Biochemist: The target is bacterioferritin from Profftella: MKDNSSIIQVLNFQLINELSAANQYFLHSKICKNWGFIKISKKEYKESIEEMKHADQLIDRILMLNGEPNMRILHQFKVSKNIIEILKNDLKLEKISQITIKKGILSINKFNDYISQNILINILCDTEKHIYWLEMQLKLIKKIGLSHYIQL

The starting binder is: MSLYEEFLEEAKSIGDEELRERLKEKMREIAEAFEAGEDITLEDILRMQEEISPDVPDGAYEELVLLAFDLMMLVMERKEERRARQ

In silico complex, binder last:
Amino acid sequence: MKDNSSIIQVLNFQLINELSAANQYFLHSKICKNWGFIKISKKEYKESIEEMKHADQLIDRILMLNGEPNMRILHQFKVSKNIIEILKNDLKLEKISQITIKKGILSINKFNDYISQNILINILCDTEKHIYWLEMQLKLIKKIGLSHYIQL
Amino acid sequence: MSLYEEFLEEAKSIGDEELRERLKEKMREIAEAFEAGEDITLEDILRMQEEISPDVPDGAYEELVLLAFDLMMLVMERKEERRARQ
């Protein structure tokens, strides 16, 4: 009988990353909206939805492999107090995901599960795009100051 | 090298010495359970770290998450080795 337990554990670790990100970006969207920063709020909301789409794909694949999706554990990060902390805490989550996705893809390569690898690769692509955007925002704040940044 | 000794090697990535010491007892419990034949899952590893999380220094939580992944990988390797010997 084919044993998918290693693949399922890798997919579940990423599922926890995705759900944690979805939850955090959704909260950051609401916080930014409450502070009056509508553009950042909309970006955070869109990213939260993207993470839920990733979770959707992971859950479907785990179930297809006769695994149990882990929906009960989320990473804990401290509450963000300002825009800079929001961006930095988002970046921390994305970088964790980048590291664990790359390690996960490598670890399951020997099982020839191309579908699971493709899901992880597509998530990695979106993860690296989001990292690029976050680093660009932090760099911009450093260059022009927070007061000018929040007017963009 | 025992599973616990491998766990200790991975835990060197944790910069905070007090946090490393707190992890040792929990990691020993997991390693001993695995060697006793229990099925150690990702959830078991993450629960260990949830119990420690409320008191971690700023910035250490990311290290704990990455450690959980690496411990999961070690357990996975040991499970695969057992099955290959069957």

Structural biologist: All structures and binding effects discussed here are computed, and none is measured.

Biochemist: The binder's G59, in helix 4, has no steady contact with the target. Does G59D hurt binding?

Structural biologist: No, predicted binding is essentially unchanged. The aspartate finds no lasting partner either, which probably explains the indifference. The starting design remains our baseline, the best so far.

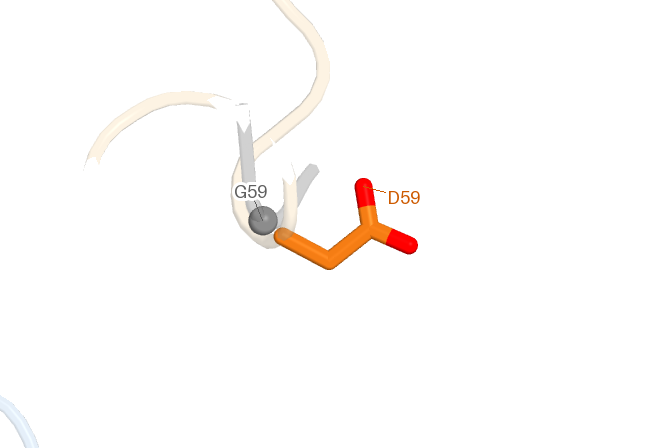
G59D, with no target residue near enough to draw; close-ups show old side chains in gray, new ones in orange and target residues in blue. In every panel, a dashed line is a polar contact in that particular model; some don't hold up in repeat predictions, and the text doesn't count them.

Biochemist: Binder E43, in helix 3, rests against target I73. Does the E43N mutant hold on more tightly?

Structural biologist: Seemingly not; its modelled grip stays similar, so we keep the baseline. Asparagine trades that packing for a hydrogen bond to target N70, apparently an even exchange.

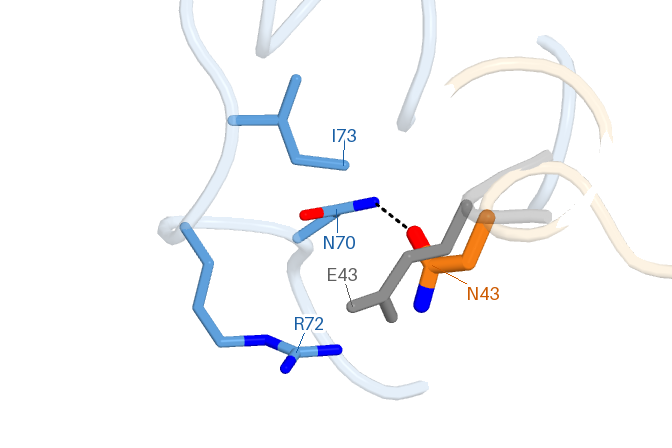
E43N beside target N70, R72 and I73.

Biochemist: In helix 4, Y61 touches target H75 and Q76 and hydrogen-bonds to the Q76 backbone. L66 meets target I96 and I99, and F69 covers target F13, T100 and K103. Will Y61H+L66I+F69Q engage the target more strongly?

Structural biologist: No, far less strongly, by prediction. H61 loses steady contact, while I66 and Q69 keep their neighbors, with Q69 adding a hydrogen bond to the target's T100 backbone. Losing the tyrosine's reach and the phenylalanine's nonpolar face could both matter.

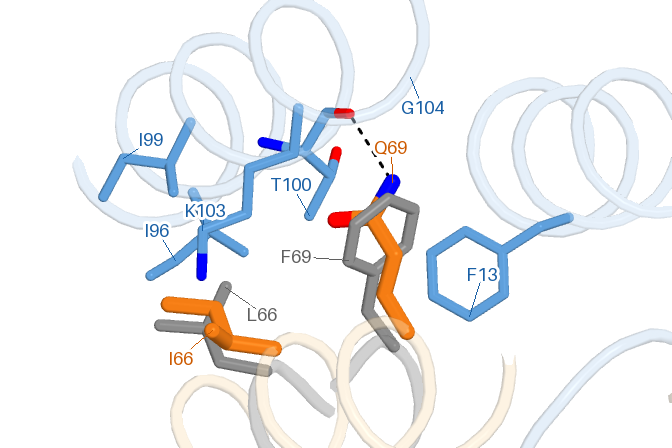
F69Q and L66I with target F13, I96, I99, T100 and K103.

Biochemist: Binder L42, in helix 3, touches target N12 and F13, and R83, in helix 4, forms a salt bridge with target D3. Is L42K+Y61V+R83L, which also replaces the tyrosine beside target Q76, a tighter or looser binder?

Structural biologist: Much looser in the prediction. K42 leaves target F13 for Q9 and N70, V61 shifts to target F77 without the backbone hydrogen bond, and L83 lets go. I suspect the lost hydrophobic packing and tyrosine bond, but the swaps can't be separated.

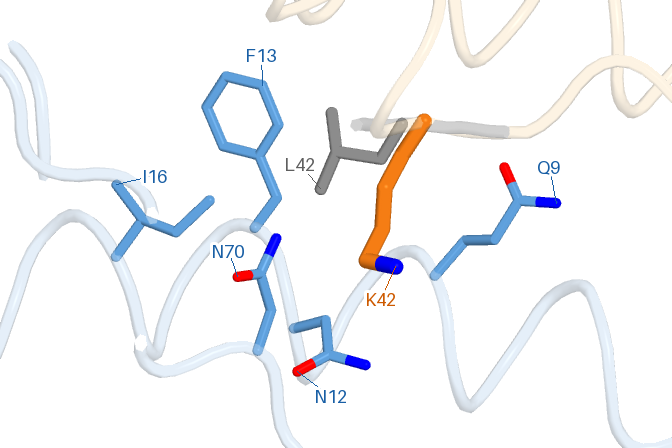
L42K among target Q9, N12, F13, I16 and N70.

Biochemist: How would you describe the impact of R83S alone, replacing the arginine paired with target D3?

Structural biologist: Negligible, most likely, and the baseline stands. Serine only grazes D3, so that salt bridge seems dispensable, perhaps because water competes well for charges at an interface's edge.

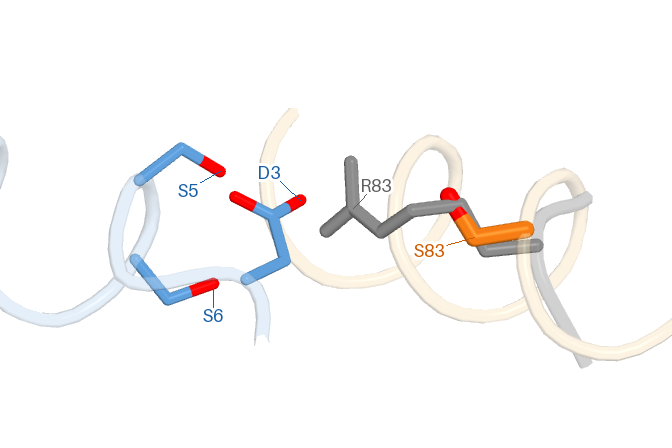
R83S near target D3, S5 and S6.

Biochemist: Binder E80, in helix 4, hydrogen-bonds to target S6 and pairs with target K110. Does Y61W+E80Y+R83F, which also changes the partners of target Q76 and D3, improve binding?

Structural biologist: No, predicted binding declines sharply. The binder can't be placed with confidence, so contacts offer no explanation. Bulky rings may simply suit these polar sites poorly.

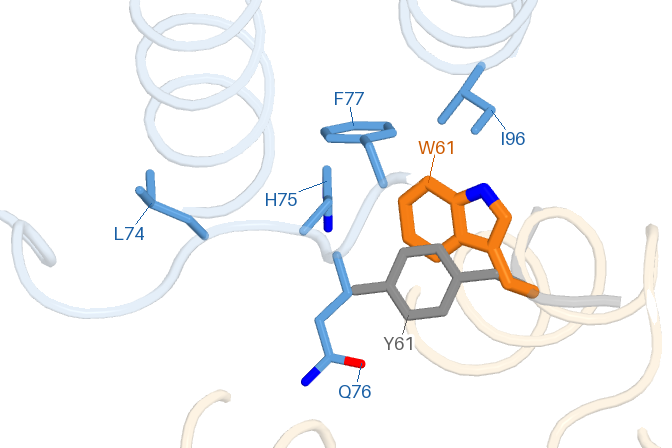
Y61W with target L74, H75, Q76, F77 and I96.

Biochemist: In helix 4, E62 touches target I96 and pairs with target K92, while D70 pairs with target K103. Does E62N+F69H+D70E, which also alters the ring against target F13, hurt binding?

Structural biologist: Yes, badly, according to the prediction. Again no reliable bound arrangement emerges. A more polar ring at 69 is one suspect, but the cause is unresolved.

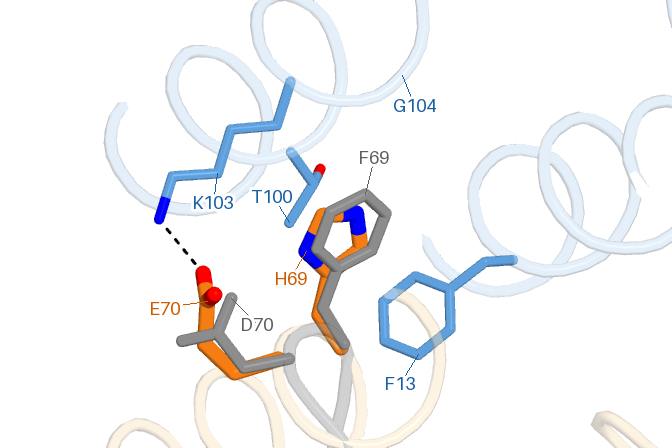
F69H and D70E near target F13, T100, K103 and G104.

Biochemist: Take the leucine on target F13 and the acids paired with target K92 and K103. Does L42I+E62F+D70E hold on more tightly?

Structural biologist: Seemingly not; its modelled grip loosens. I42 still reaches target F13, and E70 keeps its salt bridge. F62 lies against target K92, L93 and I96, but binder V65 and L66 lose target F13 and I99, respectively. The large ring may disturb how helix 4 sits.

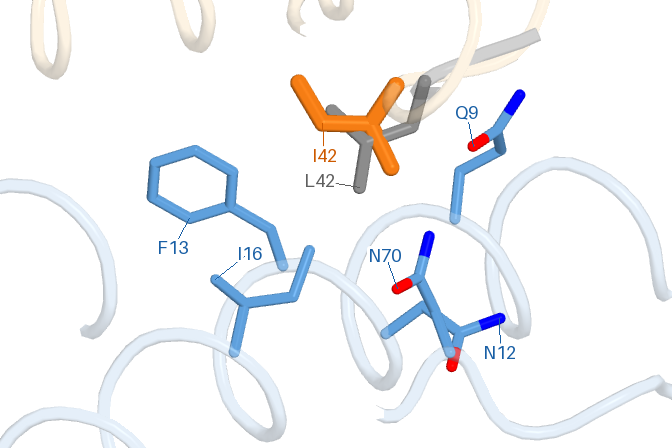
L42I among target Q9, N12, F13, I16 and N70.

Biochemist: Binder T41, in a loop, just brushes target Q9. Will T41K engage the target more strongly?

Structural biologist: No, about as strongly, by prediction. Lysine makes no lasting contact, so the position probably contributes little. The baseline is still the starting design.

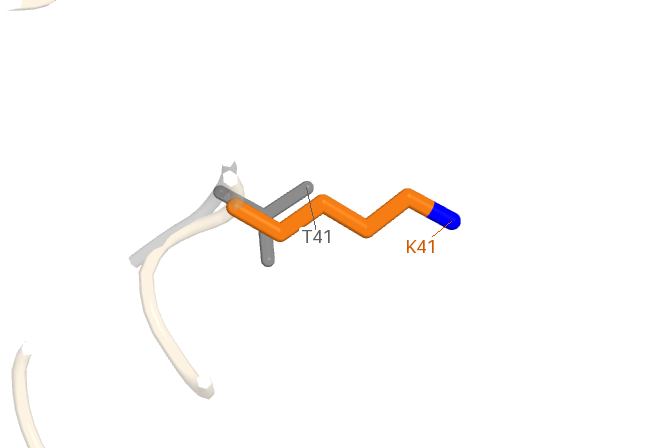
T41K, with no target residue near enough to draw.

Biochemist: Binder P54 is a loop residue without steady contact, E62 meets target K92 and I96, and M76, in helix 4, touches target S6, Q9 and V10. Is P54H+E62V+M76T tighter or looser?

Structural biologist: Tighter, as computed, and it becomes the baseline. H54 stays unengaged, V62 packs against target K92 and I96, and binder D58 takes over the K92 salt bridge. T76 sits by target S5, S6 and Q9, while binder M73 picks up target V10. Compact side chains may seat the helix better, though no single swap can take the credit.

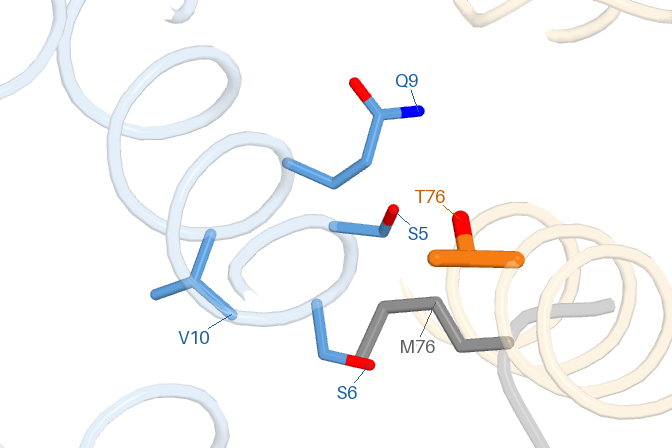
M76T beside target S5, S6, Q9 and V10.

Biochemist: In this baseline, E43 touches target I73 and pairs with target R72, Y61 bonds to target Q76, and L66 meets target I99. What is the impact of E43D+Y61L+L66M?

Structural biologist: Negative, most likely. D43 bonds to target N70 instead, M66 keeps target I99, and L61 moves to target F77. Leucine has no hydroxyl to replace the tyrosine's hydrogen bond, which may be part of the cost.

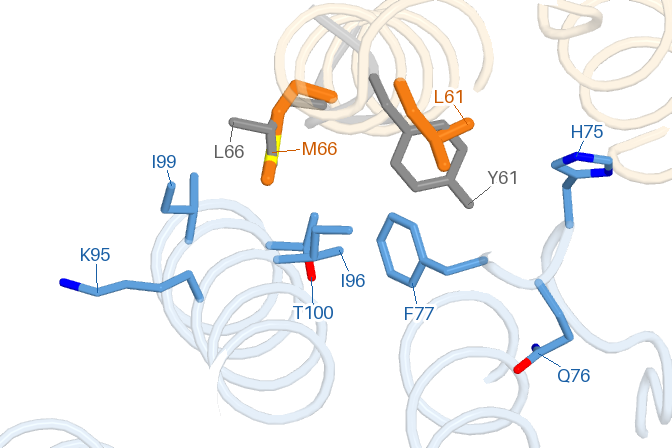
Y61L and L66M with target H75, Q76, F77, I96 and I99.

Biochemist: Y61 holds target Q76, F69 covers target F13, T100 and K103, and T76 adjoins target S5, S6 and Q9. Does Y61Q+F69E+T76M improve on the baseline?

Structural biologist: No, computed binding falls steeply. Q61 moves to target F77, and M76 keeps only target S5. E69 gains a hydrogen bond to target T100 and a salt bridge with target K103, but these probably can't repay losing aromatic rings and putting a charge against target F13.

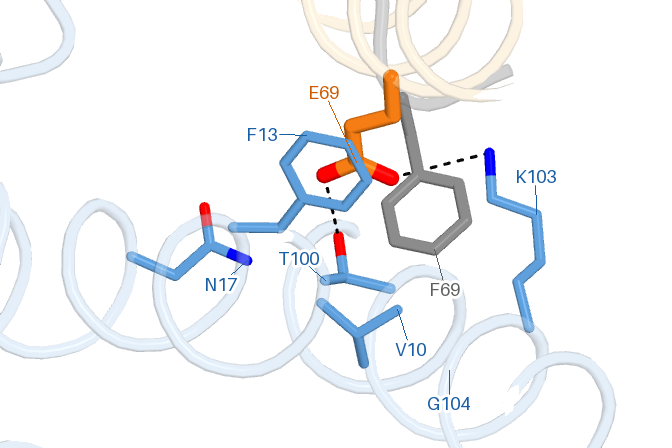
F69E among target V10, F13, T100 and K103.

Biochemist: Binder V65, in helix 4, nestles against target F13 and I96. Does V65M hurt binding?

Structural biologist: Yes, the predicted loss is large. Methionine keeps target I96 but leaves F13 for H75. Since this swap stands alone, it suggests the site needs a compact shape as well as hydrophobicity.

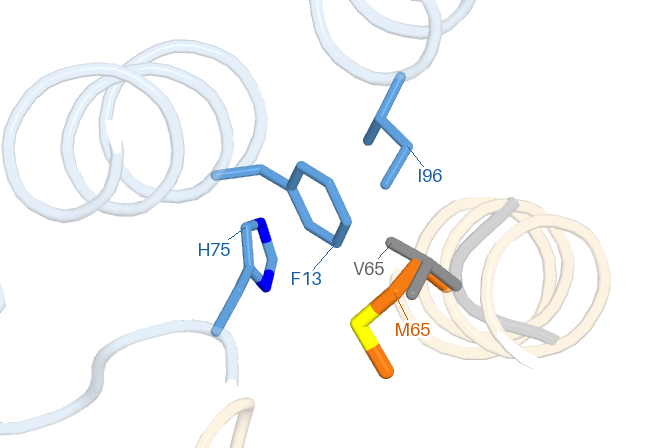
V65M with target F13, H75 and I96.

Biochemist: In helix 3, E43 meets target R72 and I73, and S53 skims target Q76. T76 lies by target S5, S6 and Q9. Does E43D+S53K+T76P hold on more tightly?

Structural biologist: Seemingly not; its modelled grip loosens greatly. D43 swaps target R72 for N70, K53 finds no steady partner, and P76 keeps target S6 and Q9. Further along, binder E80 and R83 lose their hydrogen bonds to target S6 and S5. Proline lacks a backbone NH and may distort helix 4.

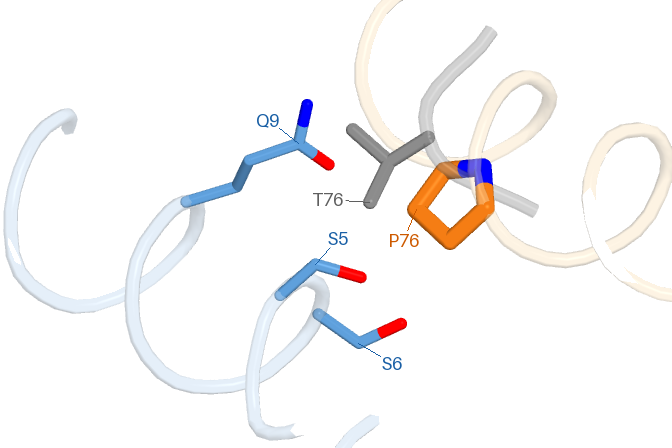
T76P beside target S5, S6 and Q9.

Biochemist: Binder L66 leans on target I99. Will L66V engage the target more strongly?

Structural biologist: Yes, more strongly in the prediction, so it joins the baseline. Valine keeps target I99 and adds K103, while binder Y61 gains target I96. The shorter side chain plausibly lets the helix settle against this nonpolar patch.

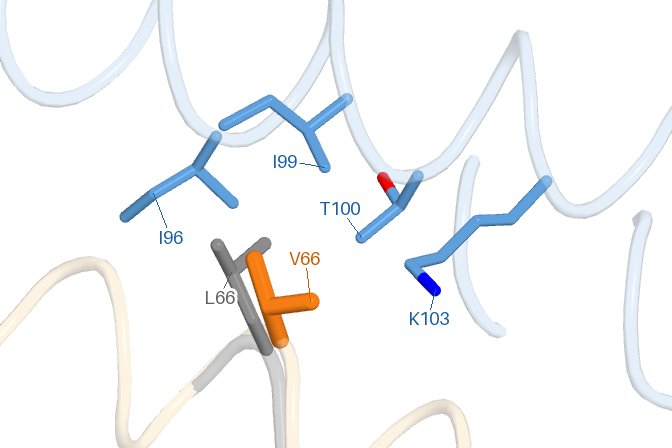
L66V with target I96, I99, T100 and K103.

Biochemist: E43 and L46, in helix 3, both touch target I73. F69 now spans target V10, F13, T100, K103 and G104. Is E43R+L46F+F69W tighter or looser?

Structural biologist: Looser, as modelled. R43 hardly reaches target I73, and F46 spreads onto target F13, I16 and H75 while binder L42 loses F13. W69 gains target S107 but gives up V10 and G104. The bigger rings may crowd out a better fit.

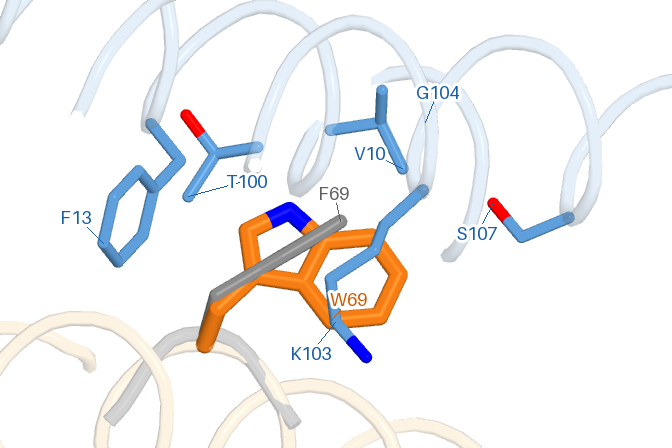
F69W among target V10, F13, T100, K103, G104 and S107.

Biochemist: V65 still sits on target F13 and I96. What is the impact of V65M with valine now next door at 66?

Structural biologist: Negative, most likely. Methionine again abandons target F13, this time for L74, while keeping I96. Trimming its neighbor doesn't seem to make enough room.

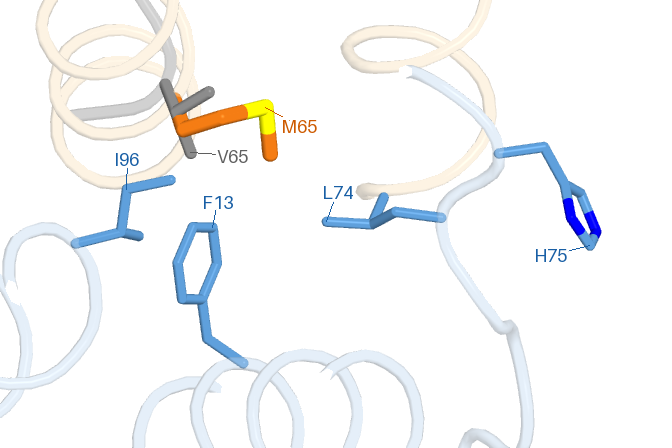
V65M with target F13, L74, H75 and I96.

Biochemist: L42 touches target F13 and I16, V62 meets target K92 and I96, and M73, in helix 4, covers target S6 and V10. Does L42Y+V62Q+M73W improve binding?

Structural biologist: No, predicted binding declines. Y42 hydrogen-bonds to target N12 and N70 but leaves F13, and W73 adds target S107. Q62 keeps its neighbors, yet binder D58 and Y61 lose target K92. The new contacts probably don't offset those losses.

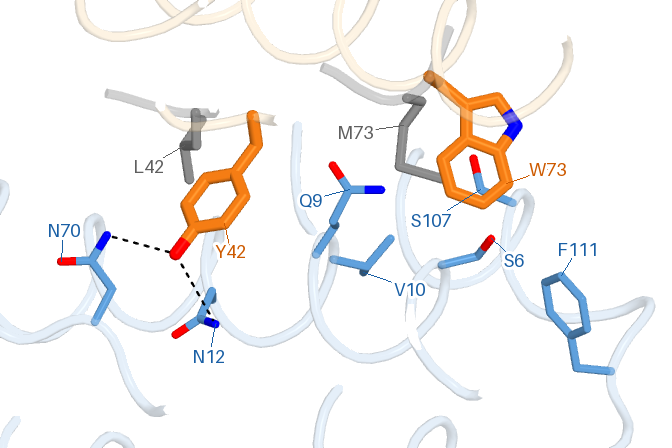
L42Y and M73W with target S6, Q9, V10, N12, N70 and S107.

Biochemist: Which design comes out best overall?

Structural biologist: The one carrying P54H+E62V+L66V+M76T, predicted to bind far better than the start, with a confidently modelled interface.

Its sequence is: MSLYEEFLEEAKSIGDEELRERLKEKMREIAEAFEAGEDITLEDILRMQEEISHDVPDGAYVELVVLAFDLMMLVTERKEERRARQ

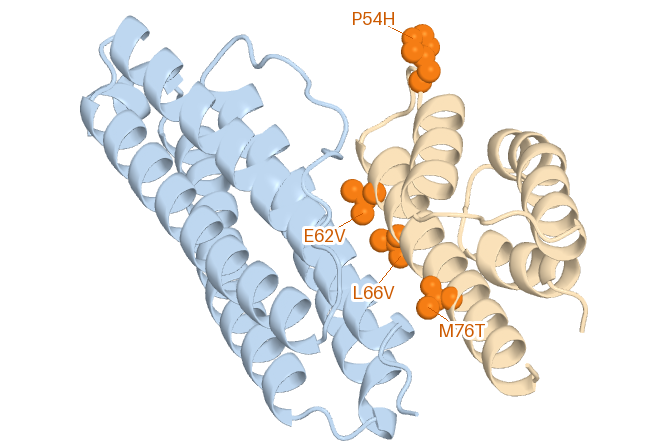
The final complex, with the target pale blue, the binder pale orange and side chains that differ from the start as orange spheres.

Biochemist: So what does this target want from a binder?

Structural biologist: The predictions favor a closely fitting nonpolar face on helix 4, laid over target F13, I96 and I99. They favor valine at binder positions 65 and 66, where single swaps give the clearest evidence. Valine at 62 and threonine at 76 also suit it, though they arrive together with H54.

They also favor keeping binder F69 and L42 against target F13, and Y61 bonded to the target's Q76 backbone. Every mutant replacing one of these fares worse, although always with other swaps present. Binder D58 and D70 supply acidic partners for target K92 and K103, while positions 41, 43, 59 and 83 each tolerate the single swap tried.

The predictions discourage methionine at 65 and, less directly, proline within helix 4, added bulk across the binding face, and trading packing on target F13 for extra polar bonds.